Scientist: The target is a DksA/TraR C4-type zinc finger domain-containing protein from Actinomycetes, possibly just one domain of it.

Its sequence is: MTSTVQDPIDLLRTSLEEQFQRSTDQLAELTVRSRQRSHGGYDHDTLAALIASARQAVSDTAHALRRMAEGSYGSCERCTADISLQRLEILPHARFCVPCQRRQTG

The starting minibinder is: GDEELKAWLRSEIFARATRLSGGNPKIVVPIMAQANMVIDNVFKKYPGLSKGEAIDIVMEVLVDDASNKEILEIFKEIKKELKN

The two are predicted to dock like this:
């Protein structure tokens, strides 16, 4: 934890950009494997699940980065309350504050 | 150290996710993807955590909803077993 206040959004943006690139590279690699007869050594169901997981990561990080560019990152998408910094540091793609996230499941 | 603890957590989560789902990768893979991300971020922010502290932080950040219910139950089980 630093002793000097730095813009925490810049730190999170860098983290999200790295995650976006990593997830995009992973999706591309898995997609190539899926078109090979051997599927790169994975069974079909596992490869499909890995692709879906990589695609979700690309979507989540892209969404968060778009919100940063728009100026809305860190605001709950349901109630507009601030999402806590602690939550964003652990879940950089979080879209909802804790109360709104809990209401989604009943 | 931290790497040993992270490896232990991943192993415990994987075993429980596999048992819960009968090894279904449509269930195991997304659970492990989320667990790996959260574990890495927690230890990056808070180095030197105990097993209990790491689990507590993860559970505080995650919320009980349909997308997190299974992973939260897994963490709750792991926490119970830490007390023997």
């Amino acid at each position: 934890m630093t002793s000097t206040v730095q813009d925490p959004i810049d730190l999170l943006r860098t983290s999200l950009e790295e995650q976006f690139q990593r997830s995009t590279d992973q999706l591309a690699e898995l997609t190539v494997r899926s078109r090979q007869r051997s599927h790169g050594g994975y069974d079909h169901d596992t490869l499909a699940a890995l692709i879906a997981s990589a695609r979700q990561a690309v979507s989540d990080t892209a969404h968060a980065l778009r919100r940063m560019a728009e100026g809305s990152y860190g605001s709950c998408e349901r109630c507009t309350a601030d999402i806590s910094l602690q939550r964003l540091e652990i879940l950089p793609h979080a879209r909802f504050c804790v109360p709104c996230q809990r209401r989604q499941t009943g | 150290g931290d790497e040993e603890l992270k490896a232990w957590l991943r192993s415990e989560i994987f075993a429980r996710a596999t048992r819960l789902s009968g090894g279904n990768p449509k269930i195991v893979v997304p659970i492990m993807a989320q667990a790996n991300m959260v574990i890495d971020n927690v230890f990056k922010k808070y180095p030197g955590l105990s097993k209990g502290e790491a689990i507590d932080i993860v559970m505080e950040v995650l919320v009980d909803d349909a997308s997190n219910k299974e992973i939260l139950e897994i963490f709750k089980e792991i926490k119970k077993e830490l007390k023997n």

Where does it sit?

Colleague: Its second and third helices cover a largely helical site around target I90, L91 and H93, bordered by charged residues. All structures and outcomes here are computed, not measured. Each step is compared with the reference, the best design so far.

Scientist: What about P25T+K26A in the binder's second helix? P25 rests on target D45 and T46, while K26 grazes target A49.

Colleague: The predicted effect is strongly negative, so the reference stays. No reliable pose emerges. Losing proline's rigid ring may matter, but neither replacement is isolated.

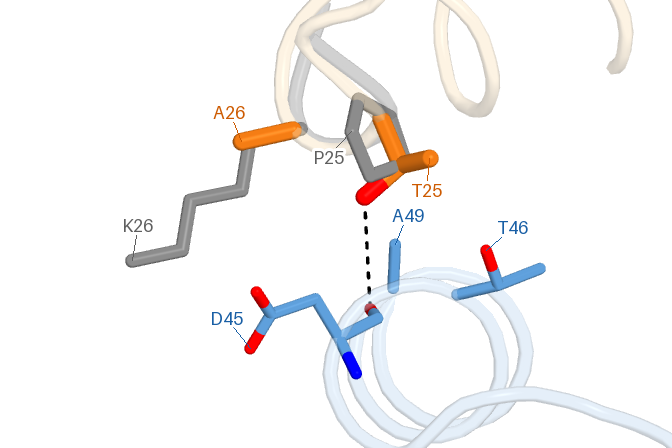
P25T+K26A near target D45, T46 and A49, with old side chains gray, new ones orange and target residues blue. In every panel, a dashed line is a polar contact in that particular model; the discussion ignores those that don't recur across predictions.

Scientist: And N41F in that helix? The asparagine lies against target I90 and hydrogen-bonds to its backbone.

Colleague: It comes out far behind in the prediction and is dropped. The binder cannot be placed confidently. Phenylalanine cannot supply that hydrogen bond and may be too bulky here.

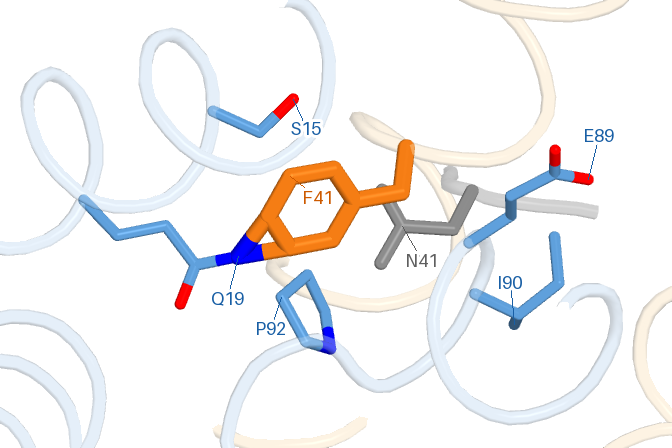
N41F beside target E89, I90 and P92.

Scientist: In the third helix, binder V63 contacts target V98, Q101 and R102. How does V63D fare?

Colleague: Computed binding goes down, so valine stays. Aspartate forms a salt bridge with R102, which apparently fails to repay the lost packing.

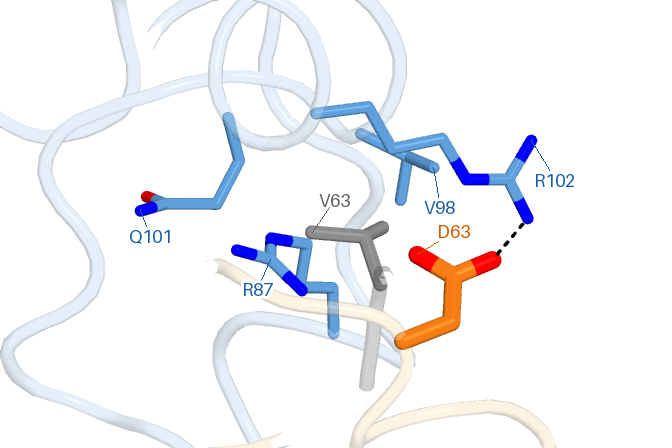
V63D among target V98, Q101 and R102.

Scientist: What of V61T+D65Y, in the same helix? V61 touches target Q86, R87 and I90, its backbone hydrogen-bonding to R87. D65 touches and hydrogen-bonds to target Q101.

Colleague: The pair is computed to be favorable and becomes the reference. The pose shifts, and both new residues meet target L91. Binder D64 gains target V98 and a salt bridge to R102, and binder A66's backbone hydrogen-bonds to Q101. Binder L62 and V63 lose L91 and V98, respectively. Covering exposed leucine with an aromatic ring may help, though neither replacement can take sole credit.

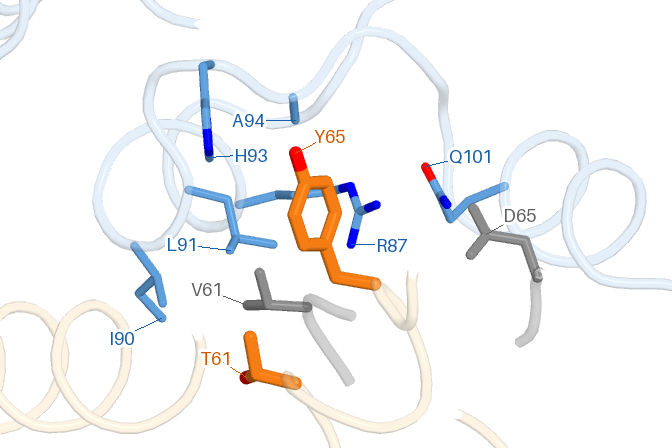
V61T+D65Y near target R87, I90, L91 and Q101, with the old binder overlaid on the new pose.

Scientist: Binder S67, in the following loop, only brushes target T105. What does S67K do?

Colleague: Computed binding goes up, and lysine is carried forward. It forms a salt bridge with target D60, so length and positive charge probably help. Binder V38 also gains target L91, while binder Y65 meets target R87 and hydrogen-bonds to the backbone of target F96.

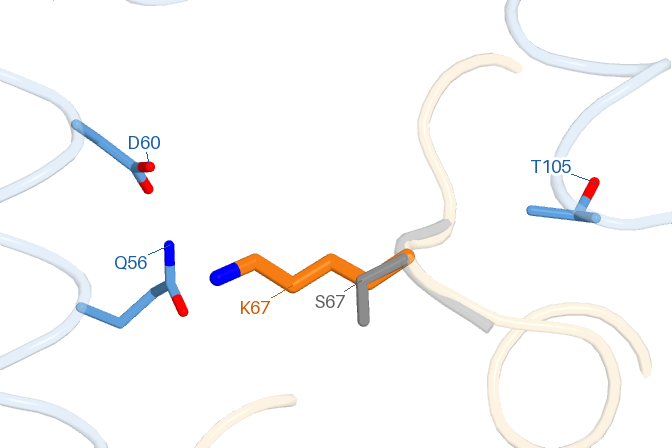
S67K with target Q56, D60 and T105.

Scientist: And E60R? This third-helix glutamate has no lasting target contact.

Colleague: The prediction is essentially unchanged, and the reference stands. Arginine finds no steady partner either, which may be why reversing the charge matters little.

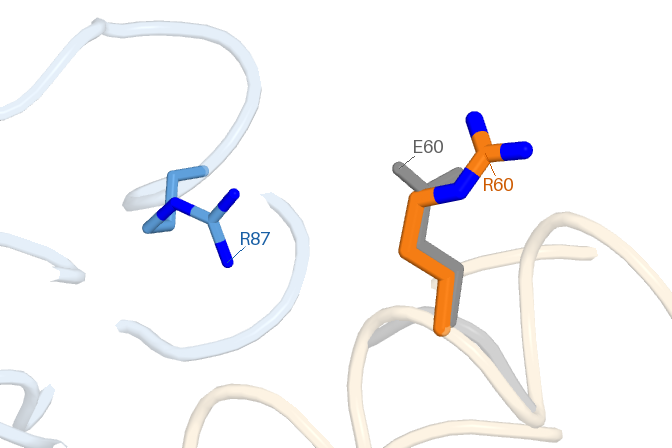
E60R with target R87.

Scientist: What about A66Y, where the binder's loop backbone hydrogen-bonds to target Q101?

Colleague: That is expected to be a weaker binder, so alanine remains. Tyrosine only skims target Q101 and T105. The backbone bond disappears, and binder Y65 loses its hold on target F96 and V98. Despite some added packing elsewhere, the bulk seems to disturb the loop's fit.

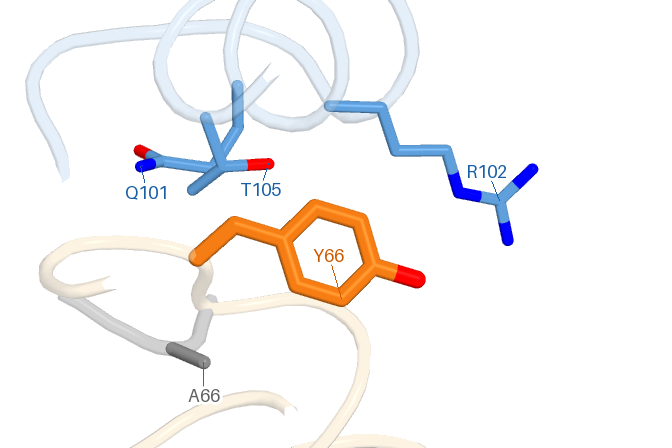
A66Y near target Q101, R102 and T105.

Scientist: Binder T61 leans on target L91. What happens with T61W?

Colleague: Computed binding is about level, so threonine is kept. Tryptophan spans target Q86, R87, I90 and L91, and binder Y65 gains target H93. However, binder V38, K45 and D64 lose packing, so the gains and losses plausibly cancel.

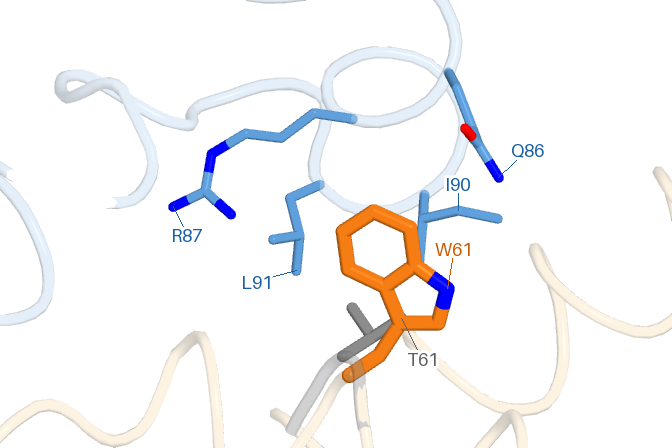
T61W beside target Q86, R87, I90 and L91.

Scientist: Back at binder A66, with its backbone bond to target Q101, how about A66T?

Colleague: It is computed to be unfavorable and is set aside. Threonine makes no stable contact. Binder Y65's backbone takes over the Q101 bond, but binder V38, D64 and Y65 lose packing. Both larger residues suggest that this position suits something small.

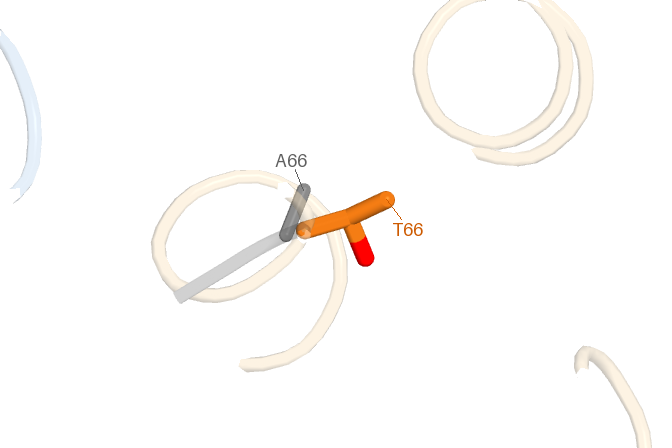
A66T, with no target residue near enough to draw.

Scientist: In the fourth helix, binder K69 just reaches target T105. What does K69A change?

Colleague: The predicted effect is neutral, leaving the reference as it is. Alanine grazes T105 too, so lysine probably contributes little.

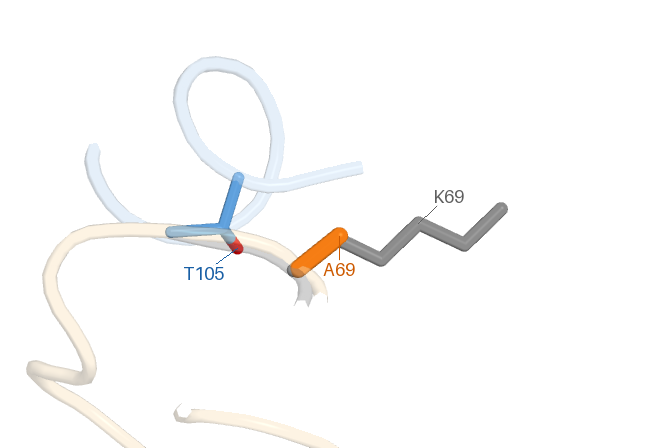
K69A near target T105.

Scientist: And P30F+K45N in the second helix? P30 has no regular target partner, while K45 lies against target Q86 and E89, forming a salt bridge with the latter.

Colleague: The pair comes out behind in the prediction and is not kept. Phenylalanine finds no steady contact, and asparagine scarcely reaches E89. The lost salt bridge is a likely cause, though replacing proline could also alter the helix.

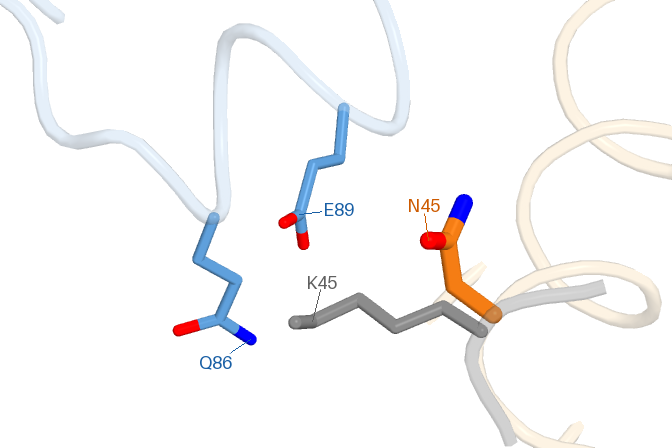
K45N beside target Q86 and E89.

Scientist: Binder K67 pairs with target D60. How does K67R compare?

Colleague: It comes out ahead in the prediction and becomes the reference. Arginine keeps the salt bridge and adds a hydrogen bond to target H93. Its broad guanidinium group probably helps by serving both partners.

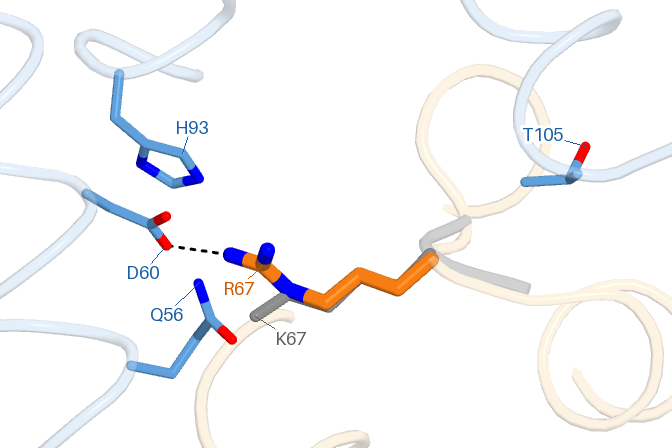
K67R with target Q56, D60 and H93.

Scientist: What about P25A+L72Q? P25 sits against target D45 and T46, and fourth-helix L72 lightly touches target T105.

Colleague: The predicted effect is negative, so neither is retained. Alanine keeps only T46, while glutamine hydrogen-bonds to T105. Reduced packing at position 25 may outweigh that bond, but losing the leucine could also be costly.

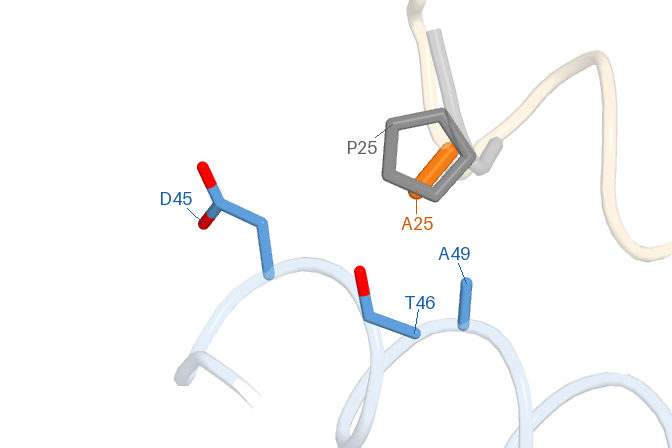
P25A near target D45, T46 and A49.

Scientist: And K69H, at the binder lysine that skims target T105?

Colleague: Computed binding hardly moves, and the reference holds. Histidine also just brushes T105. Binder A66 regains its backbone bond to target Q101, absent in the current reference, without evident benefit. Position 69 again looks peripheral.

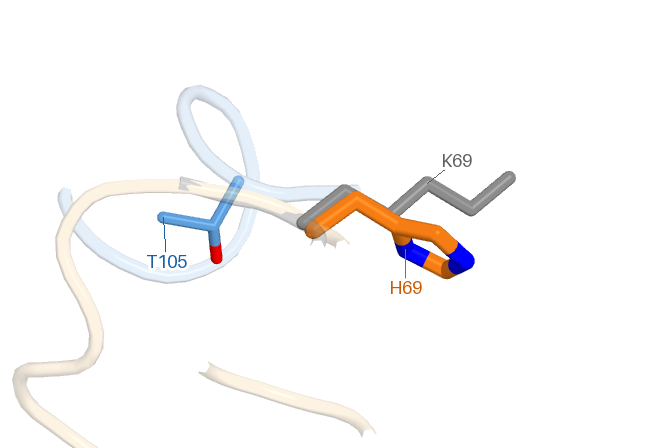
K69H near target T105.

Scientist: Third-helix D64 now forms a salt bridge with target R87 and touches target V98. What does D64E do?

Colleague: The prediction is about even, so aspartate stays. Glutamate preserves both contacts, suggesting room for either length of acidic side chain.

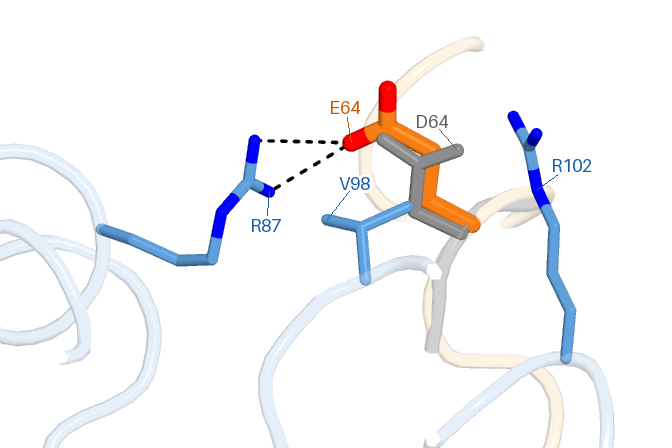
D64E among target R87, V98 and R102.

Scientist: What about Y65T? The binder's tyrosine nestles against target R87, L91, A94, V98 and Q101, and hydrogen-bonds to the backbone of F96.

Colleague: It is expected to be a weaker binder, and tyrosine is kept. Threonine retains only L91. Binder D64 also loses its salt bridge, and binder K45 loses target Q86. A short side chain apparently cannot both fill this space and reach the target backbone.

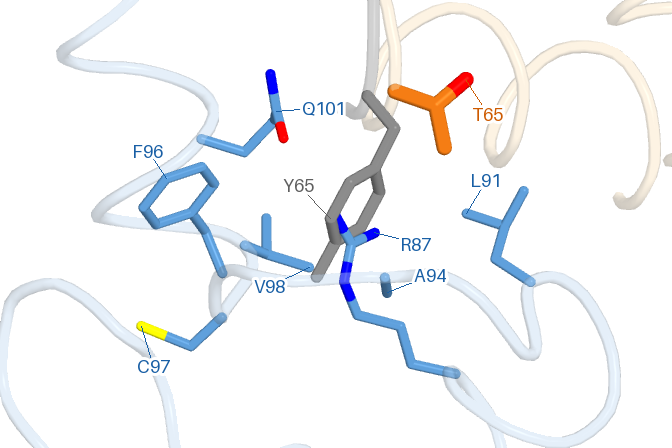
Y65T among target R87, L91, A94, F96, V98 and Q101.

Scientist: Which design is best overall?

Colleague: The one carrying V61T+D65Y+S67R, which comes out far ahead of the start in the prediction and has a confidently modelled interface.

Its sequence is: GDEELKAWLRSEIFARATRLSGGNPKIVVPIMAQANMVIDNVFKKYPGLSKGEAIDIVMETLVDYARNKEILEIFKEIKKELKN

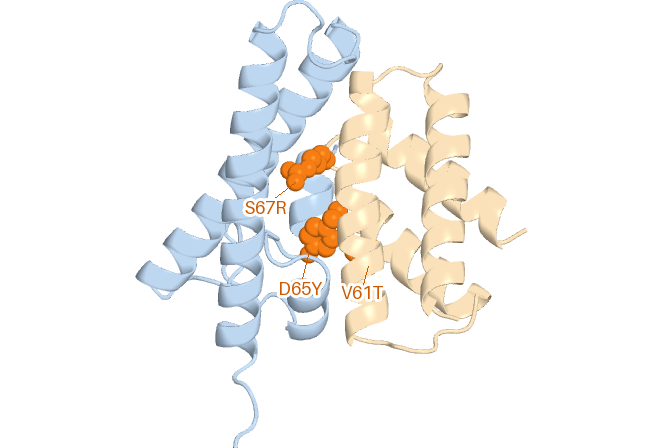
The whole final complex, with the target pale blue, the binder pale orange and side chains differing from the start as orange spheres.

Scientist: So what does this target want from a binder?

Colleague: The predictions favor covering target I90 and L91 with binder V38, V42 and T61, alongside N41 and Y65, which combine packing with hydrogen bonds to the target backbone. Binder P25, V29 and M37 extend the nonpolar contact. Around that, they favor complementary charges: binder K45 facing target E89, either acid at binder 64 facing target R87, and arginine at binder 67 reaching target D60 and H93.

They disfavor a bulky aromatic at binder 41, larger residues at 66, shrinking Y65 and, in the starting pose, an acid at 63. Keeping P25 and K45 looks prudent, though that evidence comes from paired replacements. Changes at binder 60 and 69, or extra bulk at 61, offer no predicted gain.